# Substitutions in a nanobody against a Bacteroidales epimerase/dehydratase protein

The target was an NAD-dependent epimerase/dehydratase domain-containing protein from Bacteroidales.

Target sequence: MKSKILLTGATGYIGYNIAKQLLQTGYSLRFFVRNPKDCILGMNAEIITGDIRCYSDVENAVSGCDYVIHAAGLFTFDELRKEEIYDVNVNGTKNICEAVKKCNIKRLVYGK

Starting nanobody, numbered sequentially along the chain: QVQLQESGGGTVQPGGSLKLSCSAAPEIYLRYSLFGWFRQAPGQEREFVAGIIRTGGKTYYADSVKGRFTISRDNAMNAVYLQMNSVKAEDTAVYYCAASNVISNPGRPEYYPYWGQGTQVTVSS

Computed backbone of the complex, before any changes:
């Protein structure tokens, strides 16, 4: 049985490149995305949609995986989106960390 | 309590048309990204018919229905539709609407947590 890797942010700038590299491996892959894009729909990976700010969505996506690569984030200096940036980047990461602990994930990797 | 409700089933002659509707509770419609139609004839396993991704409108079809059936959705009405044209006897089945957030394999019924009760379509002369 292959180890399963969850990647958040597969449609983001950094995450898409990670997704392409992961497809070169022998791992079983799961992508967790907010809004699916055509660029990932044909990839050999399980694709689950959800909101990283919703803990139950995050727990469902993390459950059953061995490793998590957290590459989701909202990077903008638009002051009108300041609360959304905080909510995604901070509260979303809190949800990932809590789900990783609850689901006995072997390793969490996330980008700065 | 019904979360997905199909309607529009009935009897139709070969070569005829029917339009099926799937009405979703607002919280279900907004919660899930993929809506699918499946069908099951007596003694057969549940078979994928068509699927649609709510936000982008991307569609998927089983080979057996391509060119004859059209899936669509109306985000304002929280509804998904299956337009069945040029129907054949082999289309006779109970048709089910289903919803999922696992969008990578739209034809796999085990990935759909929510299902309607089904509506009977009978193609007979």
């Amino acid at each position: 049985m292959k180890s399963k890797i969850l990647l958040t942010g597969a449609t983001g700038y950094i995450g898409y490149n990670i997704a392409k590299q992961l497809l070169q491996t022998g791992y079983s892959l799961r992508f967790f995305v907010r809004n699916p894009k055509d660029c990932i729909l044909g990839m050999n990976a399980e694709i689950i949609t959800g909101d990283i700010r919703c803990y139950s969505d995050v727990e469902n996506a993390v459950s059953g995986c061995d490793y998590v690569i957290h590459a989701a984030g909202l990077f903008t200096f638009d002051e009108l989106r300041k609360e959304e940036i905080y909510d995604v980047n901070v509260n979303g990461t809190k949800n990932i960390c809590e789900a990783v602990k609850k689901c006995n994930i072997k390793r969490l990797v996330y980008g700065k | 309590q019904v979360q997905l409700q199909e309607s529009g089933g009935g009897t139709v002659q070969p070569g005829g048309s029917l339009k099926l509707s799937c009405s979703a509770a607002p919280e279900i419609y907004l919660r899930y990204s993929l809506f699918g139609w499946f069908r099951q004839a007596p003694g057969q396993e549940r078979e994928f018919v068509a699927g649609i991704i709510r936000t982008g409108g991307k569609t998927y079809y089983a080979d057996s229905v391509k060119g004859r059936f059209t899936i669509s959705r109306d985000n304002a009405m929280n509804a998904v539709y299956l337009q069945m044209n040029s129907v054949k006897a082999e289309d006779t089945a109970v048709y089910y609407c289903a919803a999922s957030n696992v969008i990578s394999n739209p034809g796999r019924p085990e990935y759909y947590p929510y299902w309607g009760q089904g509506t009977q379509v009978t193609v007979s002369s």

All structures and binding effects described here were computed, and none was measured.

## N101H/S104E

Both substitutions fell in the binder's CDR3. Asn101 hydrogen-bonded to target Thr49 through backbone and side chain, while Ser104 lay against target Glu46 and Ile47 and bonded to the Ile47 backbone.

The design scored far below the starting nanobody, which remained the reference. No reliable pose emerged, but the larger side chains may have disrupted closely fitted hydrogen bonds.

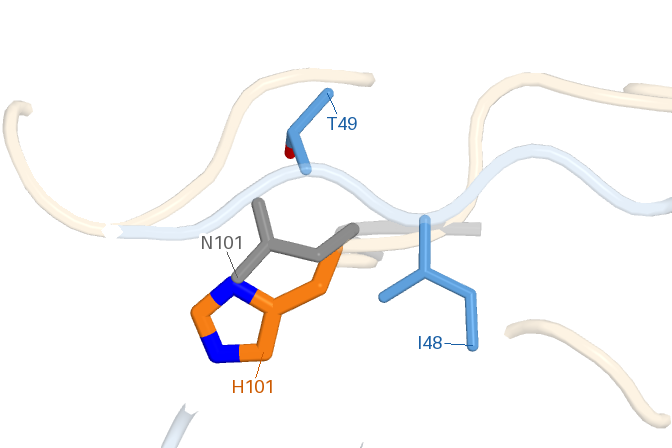
N101H overlaid on the earlier pose, with the old side chain gray, the new one orange, and target Ile48 and Thr49 blue. Only one of the repeated predictions is pictured each time, with dashes for its possible hydrogen bonds; some don't hold up in repeat predictions, and the text doesn't count them.

## R31N/I103G

Arg31 in CDR1 formed a salt bridge with target Asp57. Ile103 in CDR3 nestled among target Pro36, Leu41, Ile47 and Thr49, pairing its backbone with Ile47.

Predicted binding was greatly reduced, and the nanobody could not be placed with confidence. Losing the charge, the hydrophobic packing or both could account for this.

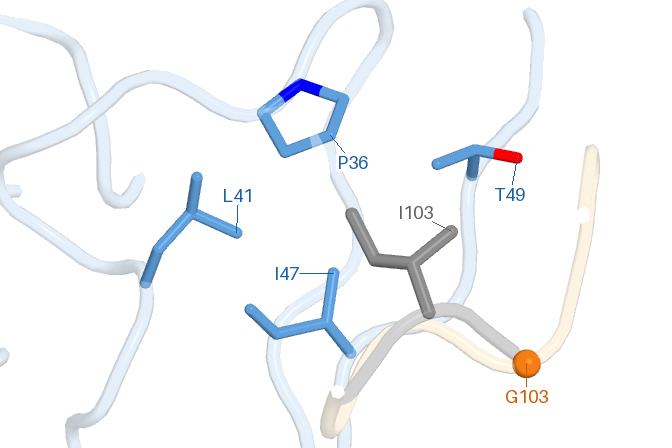
I103G beside target Pro36, Leu41, Ile47 and Thr49.

## N101I/Y111E

In CDR3, isoleucine replaced Asn101, the partner of target Thr49, and glutamate replaced Tyr111, which grazed target Glu46.

The pair was predicted to destabilize the complex severely and gave no dependable structure. Isoleucine cannot make side-chain hydrogen bonds, and the new glutamate may have repelled Glu46.

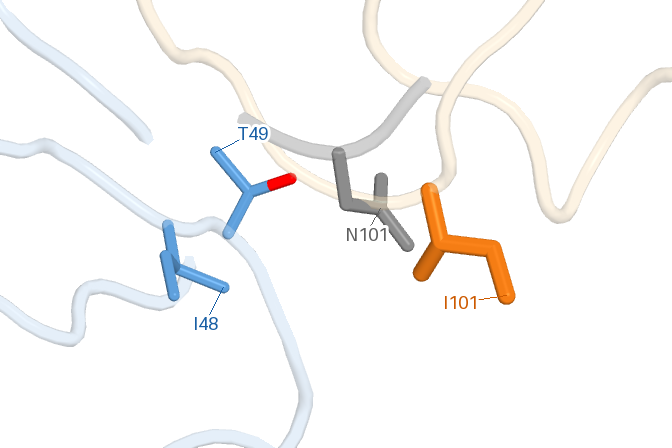
N101I superimposed on the earlier pose, near target Ile48 and Thr49.

## K58E/S104A

This design reversed the charge of CDR2 Lys58, which rested on target Leu41, and removed the hydroxyl that linked binder Ser104 to target Ile47.

It scored below the reference. Its placement was uncertain, so the missing hydrogen bond was only a plausible cause, inseparable from the charge reversal.

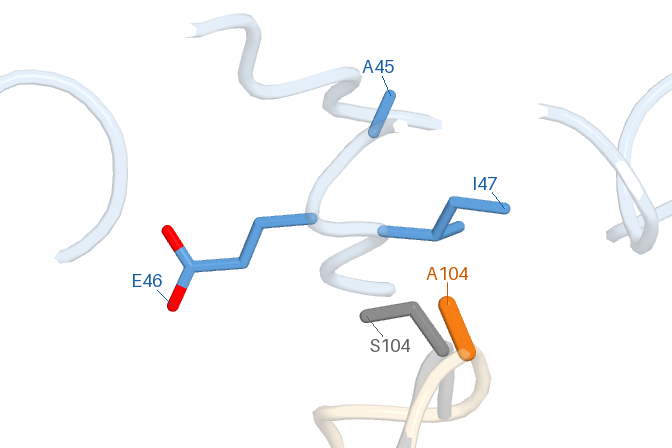
S104A laid onto the earlier pose, with target Ala45, Glu46 and Ile47.

## V102G/S104R

Val102 in CDR3, which leaned on target Ile48, became glycine. Binder Ser104, next to target Glu46 and Ile47, became arginine.

Predicted binding was sharply reduced, with no convincing pose. Glycine probably gave up packing and loosened the loop, and arginine may have been too long for the serine's site despite the nearby acid.

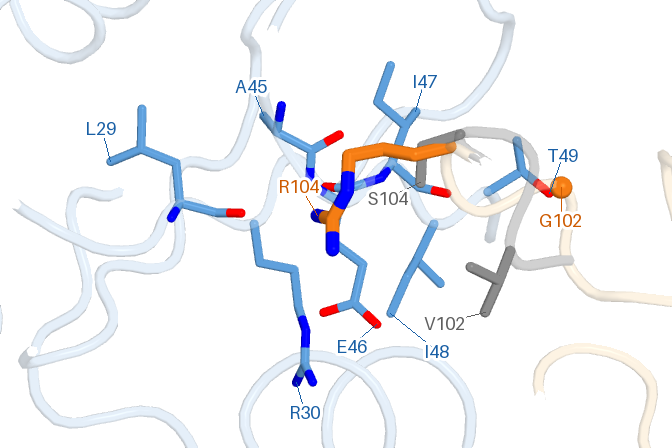
V102G/S104R overlaid on the earlier pose, with target residues including Glu46, Ile47 and Ile48.

## V102W/N105G

Here binder Val102, on target Ile48, became tryptophan. Asn105, a CDR3 residue without a persistent target contact, became glycine.

The design scored above the reference and replaced it, so both substitutions were carried forward. Trp102 spread across target Arg30, Glu46 and Ile48, while Gly105 made no lasting contact. The broad indole probably covered surface that valine could not reach, although glycine may also have helped the loop settle.

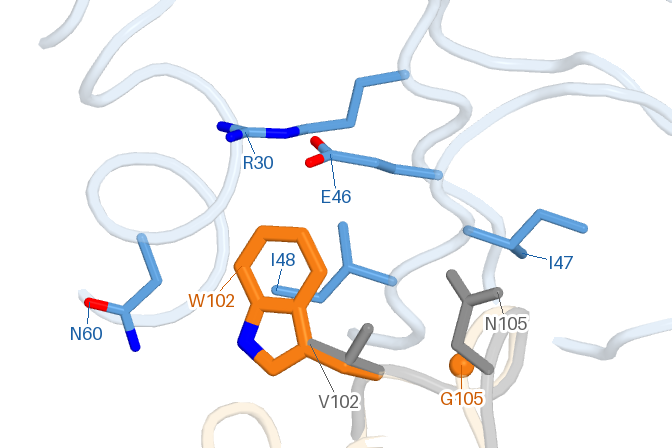
V102W/N105G with target Arg30, Glu46, Ile48 and their neighbors.

## I103K/S104K

Lysines replaced binder Ile103, in the hydrophobic patch around target Pro36, Leu41 and Ile47, and Ser104, bonded to the Ile47 backbone.

This was predicted to destabilize the complex greatly, and no trustworthy pose was found. Burying a charge among nonpolar groups was probably costly, as was losing the serine hydroxyl.

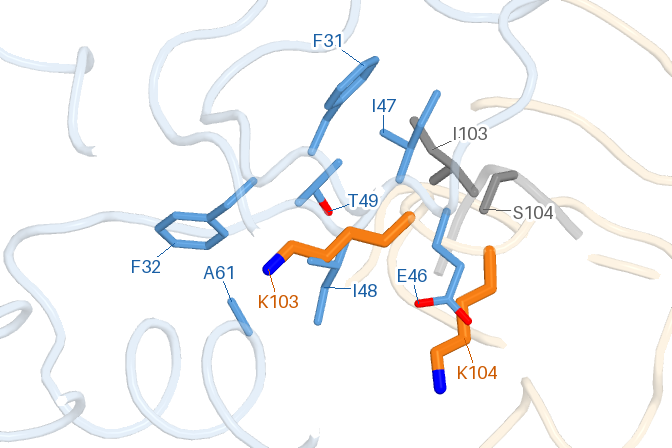
I103K/S104K superimposed on the earlier pose, with target residues including Glu46, Ile47 and Thr49.

## F35Y/W102I

Phe35 in CDR1, which had no stable target contact, became tyrosine. Binder Trp102, spanning target Arg30, Glu46 and Ile48, became isoleucine.

Predicted binding was reduced. Tyr35 likewise made no regular contact, and Ile102 only brushed target Glu46, Ile47 and Ile48. Lost packing seemed the likelier cause, though an internal effect of Tyr35 could not be excluded.

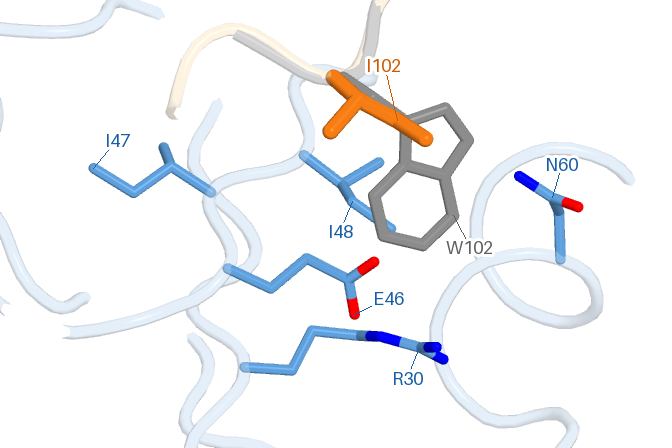
W102I facing target Arg30, Glu46, Ile47 and Ile48.

## I53P/W102Y

Proline replaced CDR2 Ile53, which in this reference lightly touched target Pro36. Tyrosine replaced binder Trp102 over target Arg30, Glu46 and Ile48.

The design scored far below the reference and lacked a well-defined pose. Proline may have distorted CDR2, or the smaller ring may have been a poor stand-in for indole.

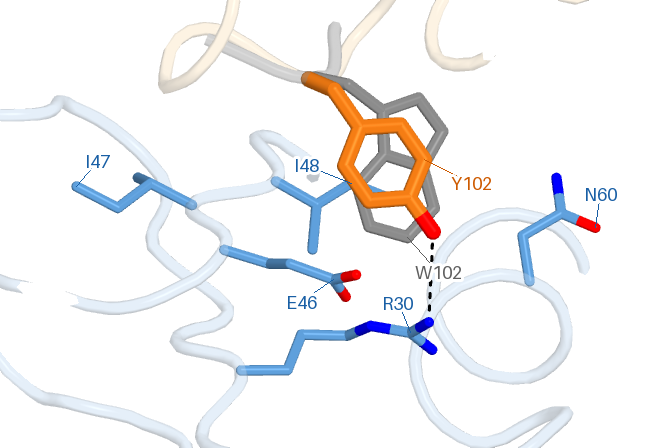
W102Y near target Arg30, Glu46 and Ile48.

## W102I/S104T

Binder Trp102, lying across target Arg30, Glu46 and Ile48, became isoleucine, while Ser104, bonded to target Ile47, gained a methyl group.

Predicted binding was strongly reduced. Ile102 met Glu46 and Ile48 but missed Arg30, and Thr104 kept the serine's contacts, including the hydrogen bond. Threonine's branch may have strained the loop, but the contacts did not explain the size of the drop.

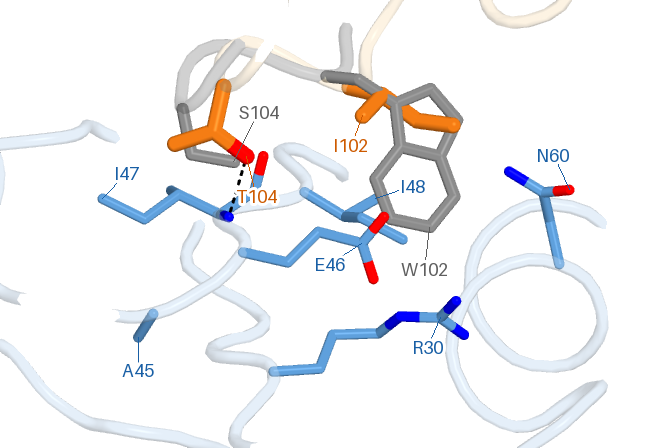
W102I/S104T alongside target Arg30, Glu46, Ile47 and Ile48.

## Y60W/S104G

Tyr60 in CDR2, at the fringe of target Leu41, became tryptophan. Binder Ser104 lost the side chain that bonded to target Ile47.

The result scored well below the reference, a large drop with no credible pose. A lost hydrogen bond, a floppier CDR3 or crowding by Trp60 could each have contributed.

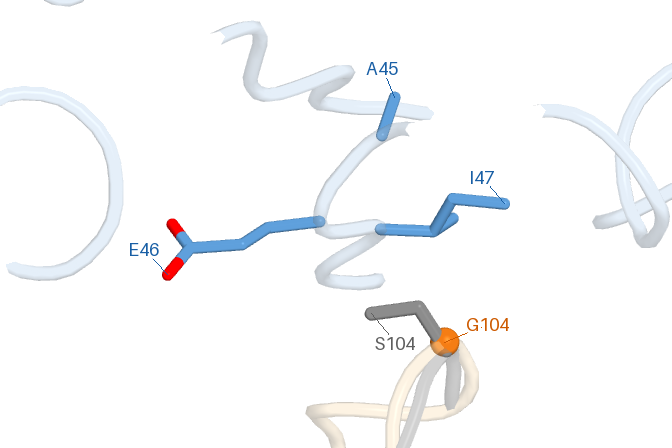
S104G laid onto the earlier pose, beside target Ala45, Glu46 and Ile47.

## Y60S/S104A

The same binder positions changed differently: Tyr60, skimming target Leu41, became serine, and Ser104, against target Glu46 and Ile47, became alanine.

Together they were predicted to destabilize the complex substantially. Ser60 had no sustained contact, and Ala104 kept its packing but lost the bond to Ile47. This suggested a role for the Ser104 hydroxyl, though removing the tyrosine ring may also have mattered.

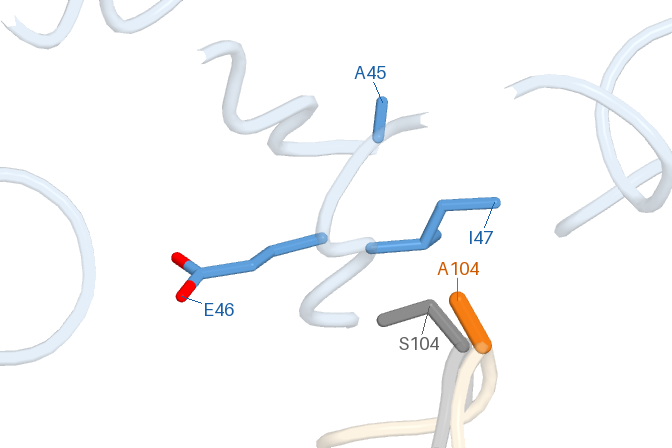
S104A with target Ala45, Glu46 and Ile47.

## W102V/P106G

Binder Trp102, covering target Arg30, Glu46 and Ile48, reverted to valine. Pro106 in CDR3, without a consistent target contact, became glycine.

Predicted binding was much reduced, and the binding mode was unresolved. Besides the loss of the indole, consecutive glycines at 105 and 106 may have left the loop too flexible.

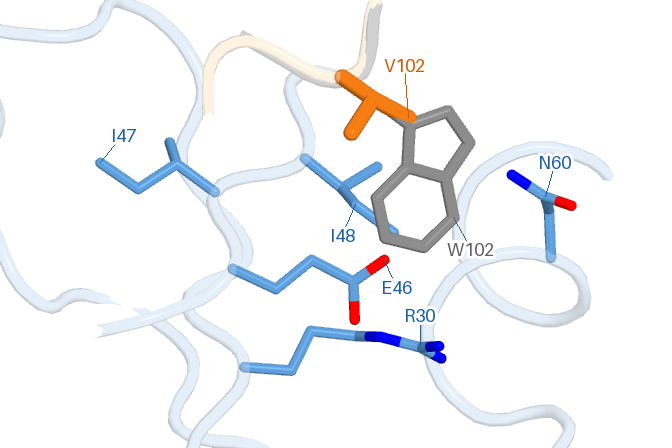
W102V opposite target Arg30, Glu46 and Ile48.

## G56L/Y111R

Leucine replaced CDR2 Gly56, which had no lasting contact with the target. Arginine replaced binder Tyr111, which just reached target Glu46.

Predicted binding was improved, and this became the reference, retaining V102W/N105G. Leu56 packed against target Pro36 and Lys37, and Arg111 formed a salt bridge with Glu46. The added nonpolar contact and the complementary charge were both plausible gains, but their shares could not be separated.

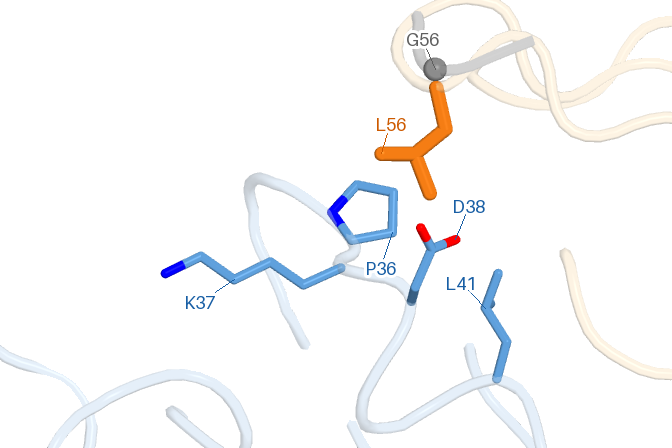
G56L next to target Pro36, Lys37, Asp38 and Leu41.

## R31H/N101F

Binder Arg31, paired with target Asp57, became histidine. Binder Asn101, hydrogen-bonded to target Thr49, became phenylalanine.

The design scored far below the new reference. His31 made a hydrogen bond to Asp57 in place of the salt bridge. Phe101 kept the backbone bonds to Thr49 but lost the side-chain bond and rested on target Ile48 instead. That packing apparently could not repay the polar losses.

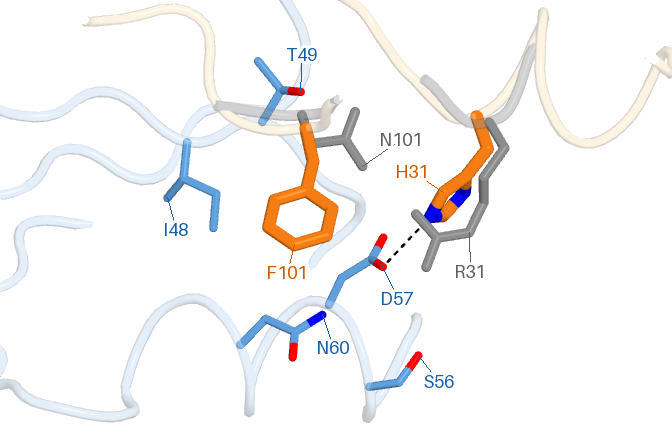
R31H/N101F with target Ile48, Thr49, Asp57 and nearby residues.

## K58Y/R111W

Aromatic residues replaced binder Lys58, on target Leu41, and Arg111, salt-bridged to target Glu46.

These substitutions were predicted to destabilize the complex heavily. Neither ring held a target contact, and binder Asn101 also lost its packing against target Thr49. Long, flexible, positive side chains probably suited these sites better, and the change at Asn101 suggested a wider disturbance.

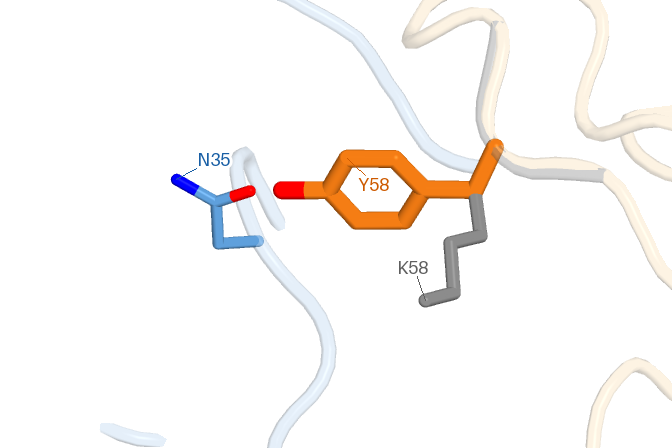
K58Y near target Asn35, with the old binder laid onto the new pose.

## I103L/R111H

Binder Ile103, among target Pro36, Leu41, Ile47 and Thr49, became its isomer leucine. Binder Arg111, the partner of target Glu46, became histidine.

Predicted binding was reduced. Leu103 kept the backbone pairing but lost Leu41, His111 made no persistent contact, and binder Ser104 no longer packed against Ile47. Altered branching may have loosened the fit, while histidine was probably too short and too weakly charged to replace arginine.

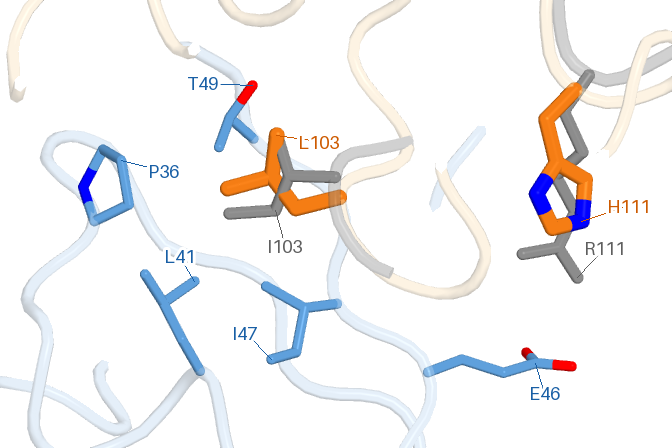
I103L/R111H with target Pro36, Leu41, Glu46, Ile47 and Thr49.

## G56L/V102W/N105G/Y111R

The best design combined these four substitutions and scored far above the start, with an interface predicted at moderate confidence.

Final sequence: QVQLQESGGGTVQPGGSLKLSCSAAPEIYLRYSLFGWFRQAPGQEREFVAGIIRTLGKTYYADSVKGRFTISRDNAMNAVYLQMNSVKAEDTAVYYCAASNWISGPGRPERYPYWGQGTQVTVSS

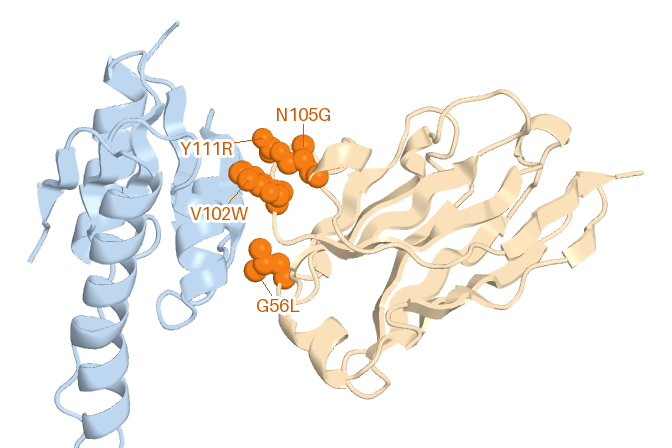
The final complex, with the target pale blue, the binder pale orange and side chains that differ from the start as orange spheres.

## What the predictions favored

The predictions favored a CDR3 running along the target strand from Glu46 to Thr49, held by backbone hydrogen bonds. On the binder, that meant a compact, polar asparagine at 101 for target Thr49, a broad tryptophan at 102 over Arg30, Glu46 and Ile48, isoleucine at 103 in the hydrophobic patch, and a small serine at 104 bonding to the Ile47 backbone. Gly105 and Pro106 may have helped shape the loop.

Around this core, the preferred binder set Arg31 and Arg111 against target Asp57 and Glu46, respectively, and kept Ser33 bonded to target Thr49. Its CDR2 supplied aliphatic packing, with Ile53 and Lys58 on target Leu41 and Leu56 on target Pro36 and Lys37.

The predictions argued against shrinking binder Trp102, replacing Asn101, Ile103 or Ser104 even conservatively, and giving up positive charge at 31, 58 or 111. Because substitutions always came in pairs, each single-position preference remained an inference. Both gains came from designs that extended the contact surface while preserving the central hydrogen bonds.